Client: Which surface does this minibinder cover on its target, a glycoside hydrolase family 108 protein from Pseudomonadota?

The target is: GITEAVARTNGFKGNMKDLPLDVAKAIYRKNYWTAPRFDQVNAVSSAVAEELLDTGVNCGTGFAKPLLQRALNLLNNQGKAGYADLEVDGVYGSETLRALKTYLAKRGKEGEKVLVRVLNIMQGQRYIEICERNPSQEQFFYGWIANRVSM

The starting binder is: MSRAEAFQRVFEFLRQAPDGDGELTRRLRRAFFRYLRVDESSEDDEELLEELMRLFEEYLAQQ

Co-folded model of the target and the binder:
Amino acid sequence: GITEAVARTNGFKGNMKDLPLDVAKAIYRKNYWTAPRFDQVNAVSSAVAEELLDTGVNCGTGFAKPLLQRALNLLNNQGKAGYADLEVDGVYGSETLRALKTYLAKRGKEGEKVLVRVLNIMQGQRYIEICERNPSQEQFFYGWIANRVSM
Amino acid sequence: MSRAEAFQRVFEFLRQAPDGDGELTRRLRRAFFRYLRVDESSEDDEELLEELMRLFEEYLAQQ
Repeated sequence: GITEAVARTNGFKGNMKDLPLDVAKAIYRKNYWTAPRFDQVNAVSSAVAEELLDTGVNCGTGFAKPLLQRALNLLNNQGKAGYADLEVDGVYGSETLRALKTYLAKRGKEGEKVLVRVLNIMQGQRYIEICERNPSQEQFFYGWIANRVSM
Repeated sequence: MSRAEAFQRVFEFLRQAPDGDGELTRRLRRAFFRYLRVDESSEDDEELLEELMRLFEEYLAQQ
């Protein structure tokens, strides 16, 4: 749940057992949607933004943000698809958003599905790595694949 | 349990690990993300919250 430290940093002053829904929602929305700029991605493609949100909640937004840039770089056909390789820094500036727009303008809805599939594969690979490194996590693996890959 | 408490429990469930019911978990996750993506001024805010709470109650009933 939301820690007292996080709640206080966000201006809540009451008893933690009384944390209002609107405060809790605002904190999670900030941390997982607006601060990582997934809302900006959503304005271009809701499908891509939803995939990033899922990965960000489960694996951390620091892990999720670079994935879009890596995927767009893989899909730019050595720059021939209308945009150059992005810096893979997890910072969604105008260059990253423009690359996404250019990619989708060229490839359309089929390209959107392909991009989401690439992101899904990267998330799935993360789950594989987690479990191979720490077998006690295998109790979660089926569920992670069944519930995250079906997007 | 209050709606605020339920909302936080859904987040923690989705962050950690789903249980064995993949379909209900997928629906719960989608409902949570739909609710999270709108701010409180959205016309859909209450409807999305009600759907999320309904799904969470269904999940709890299966535990």

Consultant: It covers a largely helical face, where target L21, Y28, Y32, L53 and V57 offer nonpolar surface among the charged K25, R29 and D54. The binder's first two helices supply most of the contact. Every structure here, and every gain, loss or tie in binding, is a computed estimate rather than a measurement.

Client: If the binder carries A4M+Y35E, what do you anticipate?

Consultant: A large decline in predicted binding. In helix 1, M4 spreads from target L21 onto L19, P20 and A24. In helix 2, E35 exchanges a backbone hydrogen bond to target K25 for a salt bridge. Binder F7 and Q8 lose some packing, so methionine may crowd helix 1, though either replacement could be responsible.

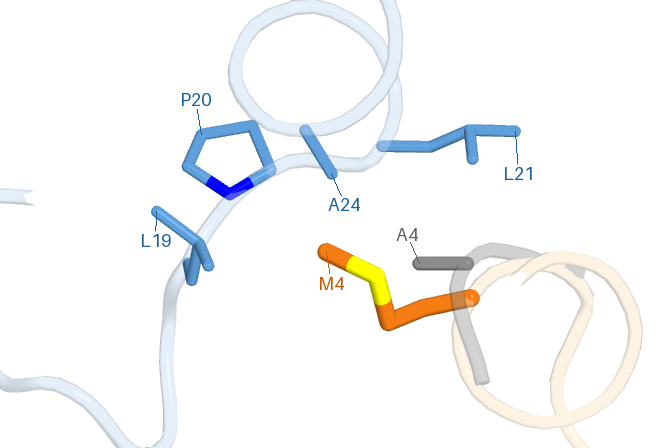
Binder A4M is shown by target L19, P20, L21 and A24, with the old side chain gray, the new one orange and target residues blue. Throughout, dashed lines are the polar contacts of just the one model drawn; the text counts only contacts that most of the models share.

Client: Which way does binding move with L14M+R29N+V38E?

Consultant: Downward, by prediction. Binder R29, in helix 2, has a salt bridge to target D54 and a hydrogen bond to N147, and the shorter, neutral asparagine loses both. That may outweigh M14's new backbone bond to target R148. Loop residue E38 keeps the backbone bond to target K25.

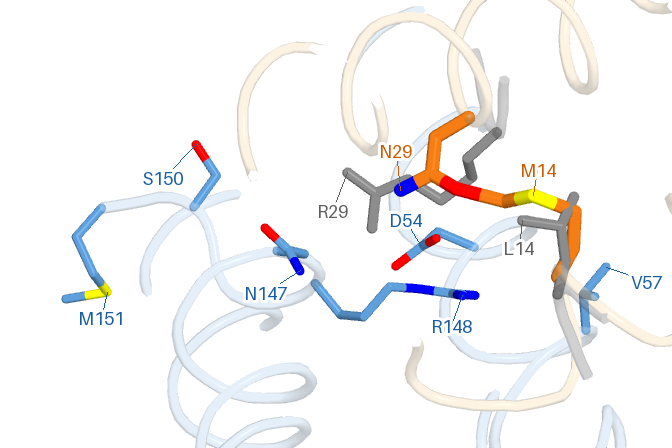
Binder R29N and L14M appear near target D54, N147 and R148.

Client: Is D39N+E40Q likely to strengthen binding?

Consultant: No, it is predicted to be neutral. In this binder loop, N39 only grazes target K25 and R29, as aspartate does, while Q40 gains contact with target D22. Removing the pair of charges seems unimportant.

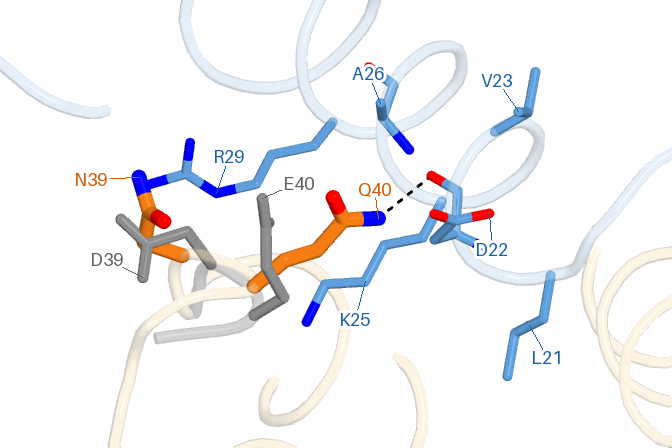
Binder E40Q and D39N are drawn with target D22, K25 and R29.

Client: What would you expect from E12K+R29K?

Consultant: Essentially no change in modelled binding. K12 in helix 1 loses glutamate's hydrogen bond to target G1. K29 preserves the salt bridge to target D54, suggesting that another positive side chain can stand in for arginine.

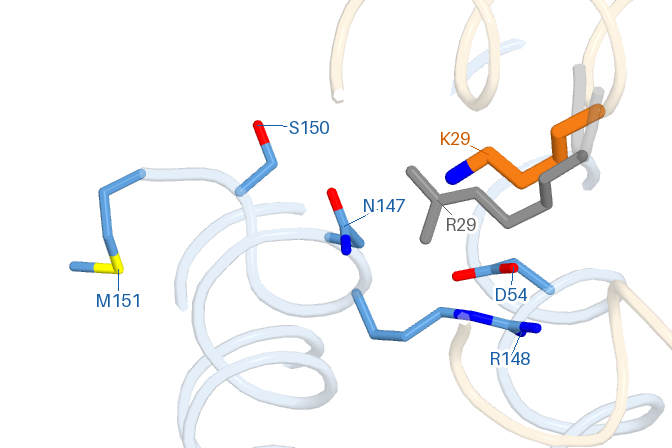
Binder R29K sits by target D54, N147 and R148.

Client: What is the direction for R30Y+L49M?

Consultant: No shift is predicted. Binder position 30 goes from brushing target E50 to having no stable contact. In helix 3, M49 rests against target L21 like the similarly nonpolar leucine.

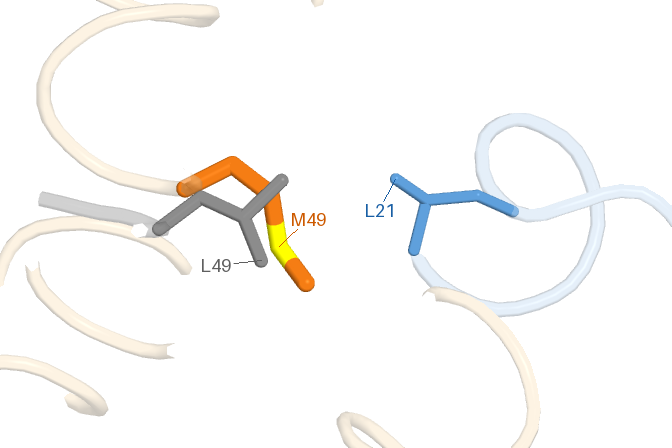
Binder L49M is shown beside target L21.

Client: Does R15L+R37L stand to improve binding?

Consultant: No, the prediction is about level. Both leucines keep the arginines' packing, L15 against target V57 and L37 against target W33 and L53, although each position loses a backbone hydrogen bond. Leucine plausibly substitutes for arginine's hydrocarbon stem.

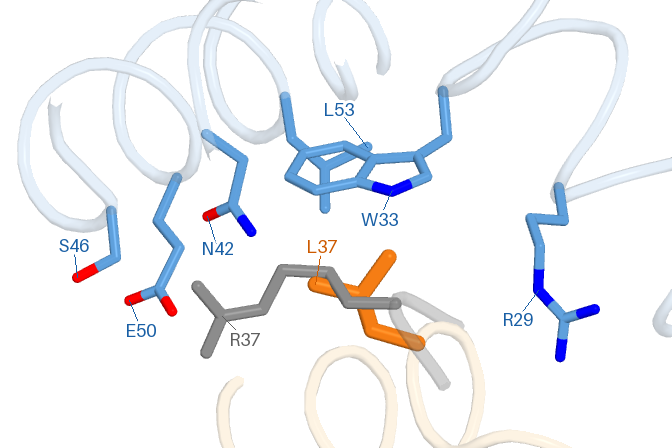
Binder R37L appears with target R29, W33, E50 and L53.

Client: What outcome do you anticipate for P18Y+V38R?

Consultant: Much the same computed binding. In the binder's loops, Y18 reaches target F140 where proline only skims W144 and N147, and R38 retains the bond to target K25. That bond uses the binder's backbone, which may explain why it survives different side chains.

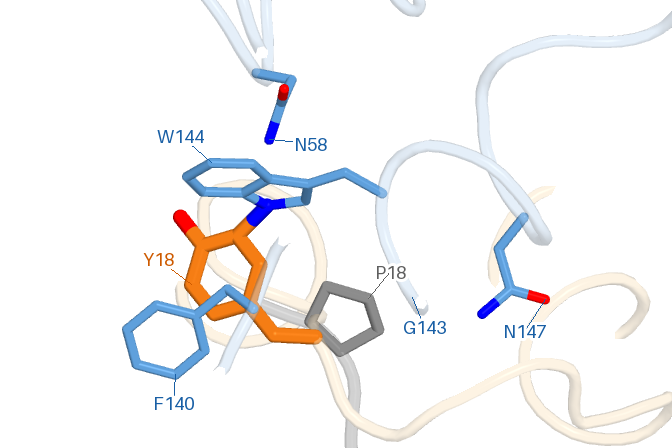
Binder P18Y is drawn near target F140, W144 and N147.

Client: Where does F7E+F11W take binding?

Consultant: Sharply downward in the predictions, with no reliable placement of the binder. In the starting design, F7 lies against target L21, A24, K25 and Y28, and F11 against target Y28, Y32 and V57. Burying a charge or forcing in a larger ring could disrupt this patch, but there are no trustworthy new contacts to tell.

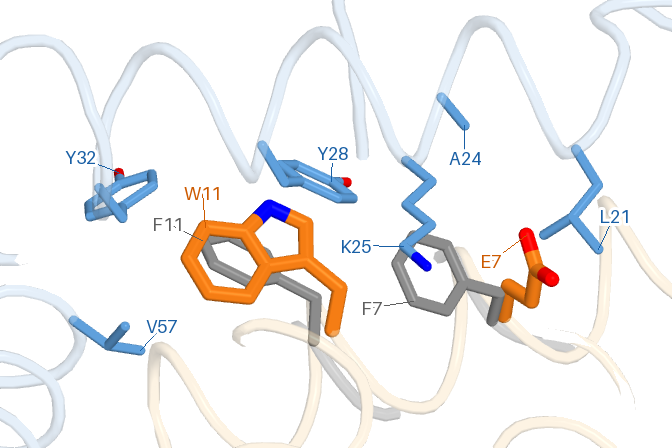
Binder F11W and F7E are overlaid on the earlier pose, by target L21, Y28, Y32 and V57.

Client: Is F11G+F33D likely to bind more tightly?

Consultant: No, it is predicted to bind about equally. G11 gives up nearly all the ring's packing. In helix 2, D33 keeps target L53, loses V57 and puts a negative charge near D54. Binder F32 now meets target Y28 and may compensate, but the contacts do not really explain the tie.

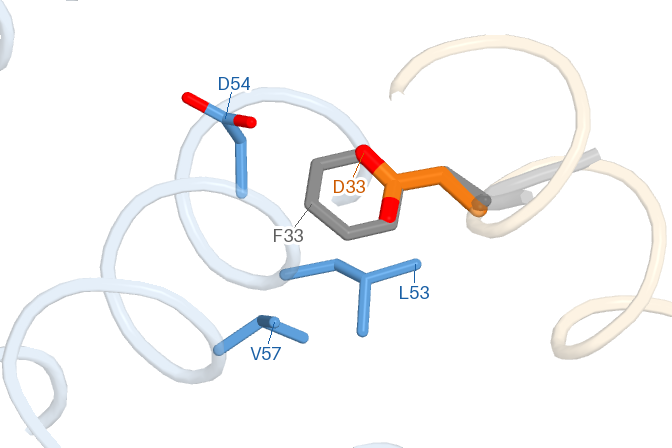
Binder F33D is shown with target L53, D54 and V57.

Client: What should happen with L14T+Y35Q?

Consultant: A predicted decline. T14 in helix 1 gains a backbone bond to target R148, while Q35 still touches target K25 but loses its backbone bond there. Binder F7, Q8 and L36 also shed contacts. Both variants replacing Y35 fare worse, hinting that tyrosine helps seat helix 2, though neither isolates it.

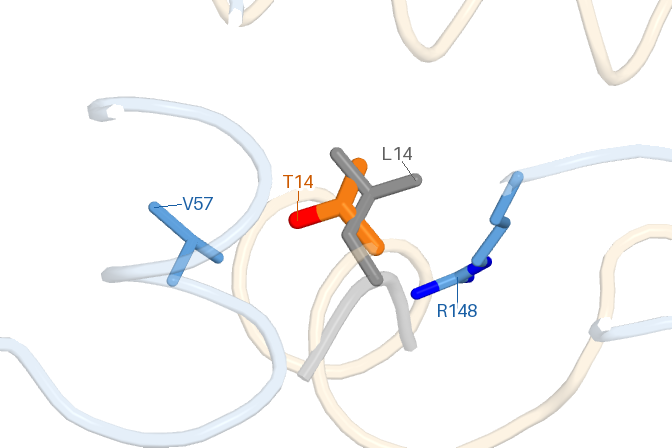
Binder L14T sits near target V57 and R148.

Client: In which direction does F7L+F33Y move binding?

Consultant: Upward, as modelled, so this variant replaces the starting design as the current lead. L7 keeps the same target partners as phenylalanine. Y33 still lies against target L53 and D54 and adds a hydrogen bond to D54. A hydroxyl suits that carboxylate, although the gain could come from either replacement.

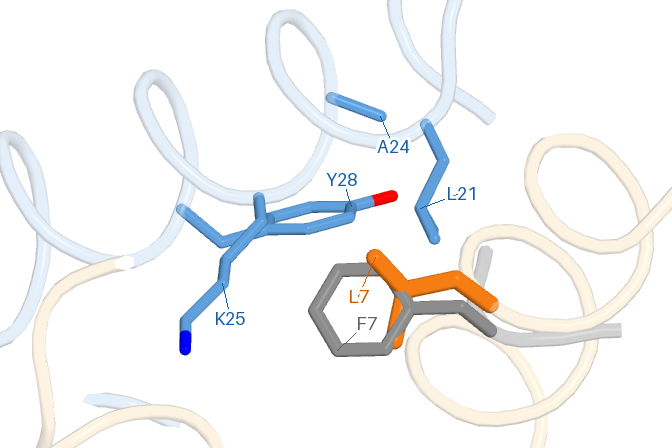
Binder F7L appears against target L21, A24, K25 and Y28.

Client: Would adding F11M+D39W strengthen binding?

Consultant: No, it is expected to weaken it. M11 keeps target Y28, Y32 and V57, and W39 touches target R29 as D39 does in the current lead. These contacts leave the decline unexplained.

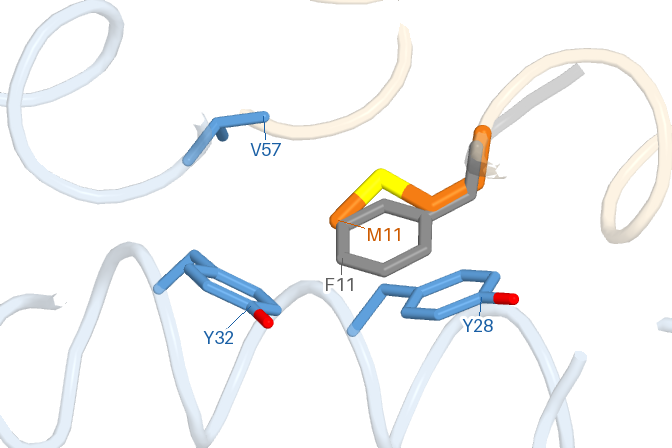
Binder F11M is drawn with target Y28, Y32 and V57.

Client: What do you anticipate from F11I+A17W?

Consultant: Weaker predicted binding. I11 loses target V57, loop residue 17 shifts from target W144 to G143, and binder E12 loses its bond to target G1. Tryptophan may be too bulky for this loop, though isoleucine could contribute.

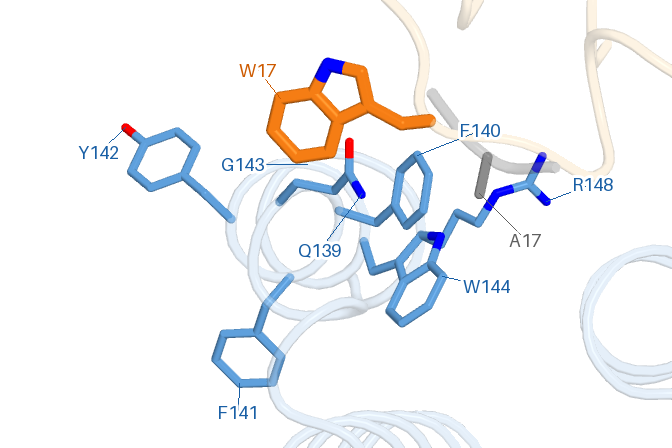
Binder A17W is shown near target F140, G143 and W144.

Client: Which way does F11H+D21G+E40S go?

Consultant: Predicted binding rises, and these replacements join the current lead. H11 gives up target V57 but stays against Y28 and Y32, adding a hydrogen bond to Y32, as a polar ring can. Binder position 21, previously without a stable contact, gains a backbone bond to target N147, perhaps through glycine's flexibility. S40 remains peripheral. The credit cannot be divided.

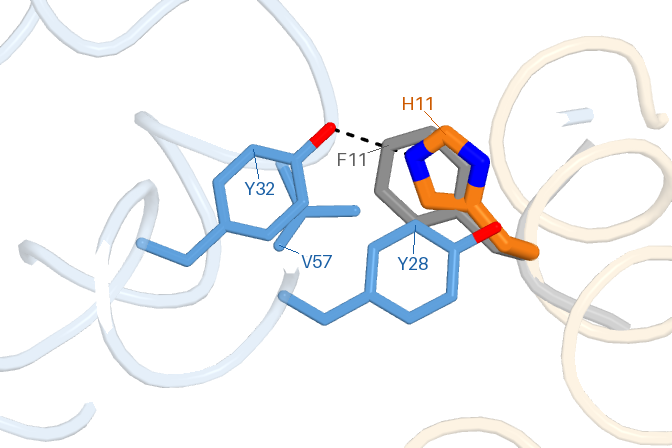
Binder F11H sits beside target Y28, Y32 and V57.

Client: Is E12D+A17G likely to strengthen binding?

Consultant: Yes, by prediction, and both carry forward into the current lead. D12 keeps the hydrogen bond to target G1. The backbone bond at binder position 17 moves from target R148 to W144, while binder Q16 and D19 engage R148. Glycine may let the loop settle closer.

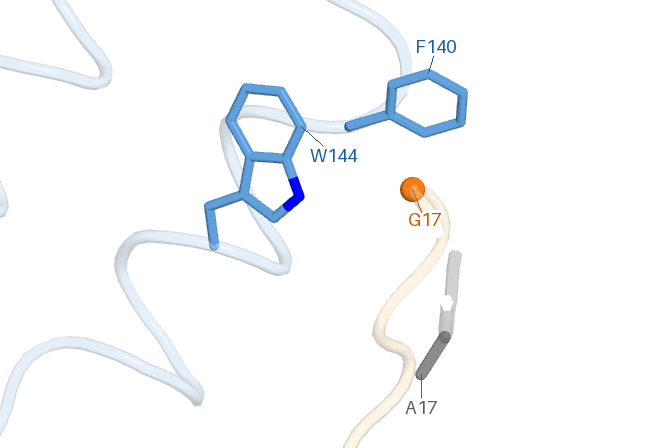
Binder A17G appears by target F140 and W144, with the old binder overlaid on the new pose.

Client: What would you expect of R15L+G17I?

Consultant: A decline in computed binding. L15 still touches target V57 but loses the hydrogen bond to its backbone. I17 loses the bond to target W144, and binder D19 loses its salt bridge to target R148. Since R15L is tolerated in an earlier pairing, bulk at 17 is the likelier cause.

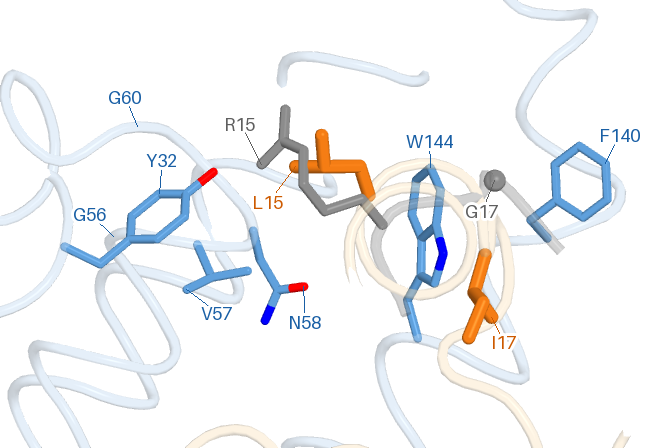
Binder R15L and G17I are drawn with target V57, N58, F140 and W144.

Client: Which design comes out best overall?

Consultant: The one carrying F7L+F11H+E12D+A17G+D21G+F33Y+E40S. Its predicted binding is far better than the starting design's, and its interface is modelled with confidence.

Its sequence is: MSRAEALQRVHDFLRQGPDGGGELTRRLRRAFYRYLRVDSSSEDDEELLEELMRLFEEYLAQQ

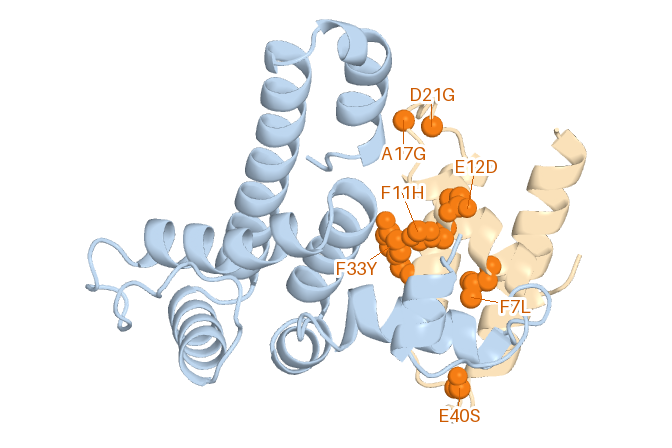
The final complex shows the target in pale blue and the binder in pale orange, with side chains that differ from the start as orange spheres.

Client: So what does this target want from a binder?

Consultant: The predictions favor nonpolar packing edged with hydrogen bonds, though every lesson comes from combined replacements. On helix 1, that means a small residue at 4, leucine at 7 against target L21 and Y28, and histidine at 11 beside target Y32. On helix 2, they favor tyrosine at 33 for target D54, tyrosine at 35 for target K25, a positive residue at 29, and hydrocarbon surface at 36 and 37. In the connecting loop, glycines at 17 and 21 accompany closer engagement of target W144, N147 and R148.

They argue against bulk at binder position 17, replacing Y35, a short neutral residue at 29, and combining a charge at 7 with a larger ring at 11.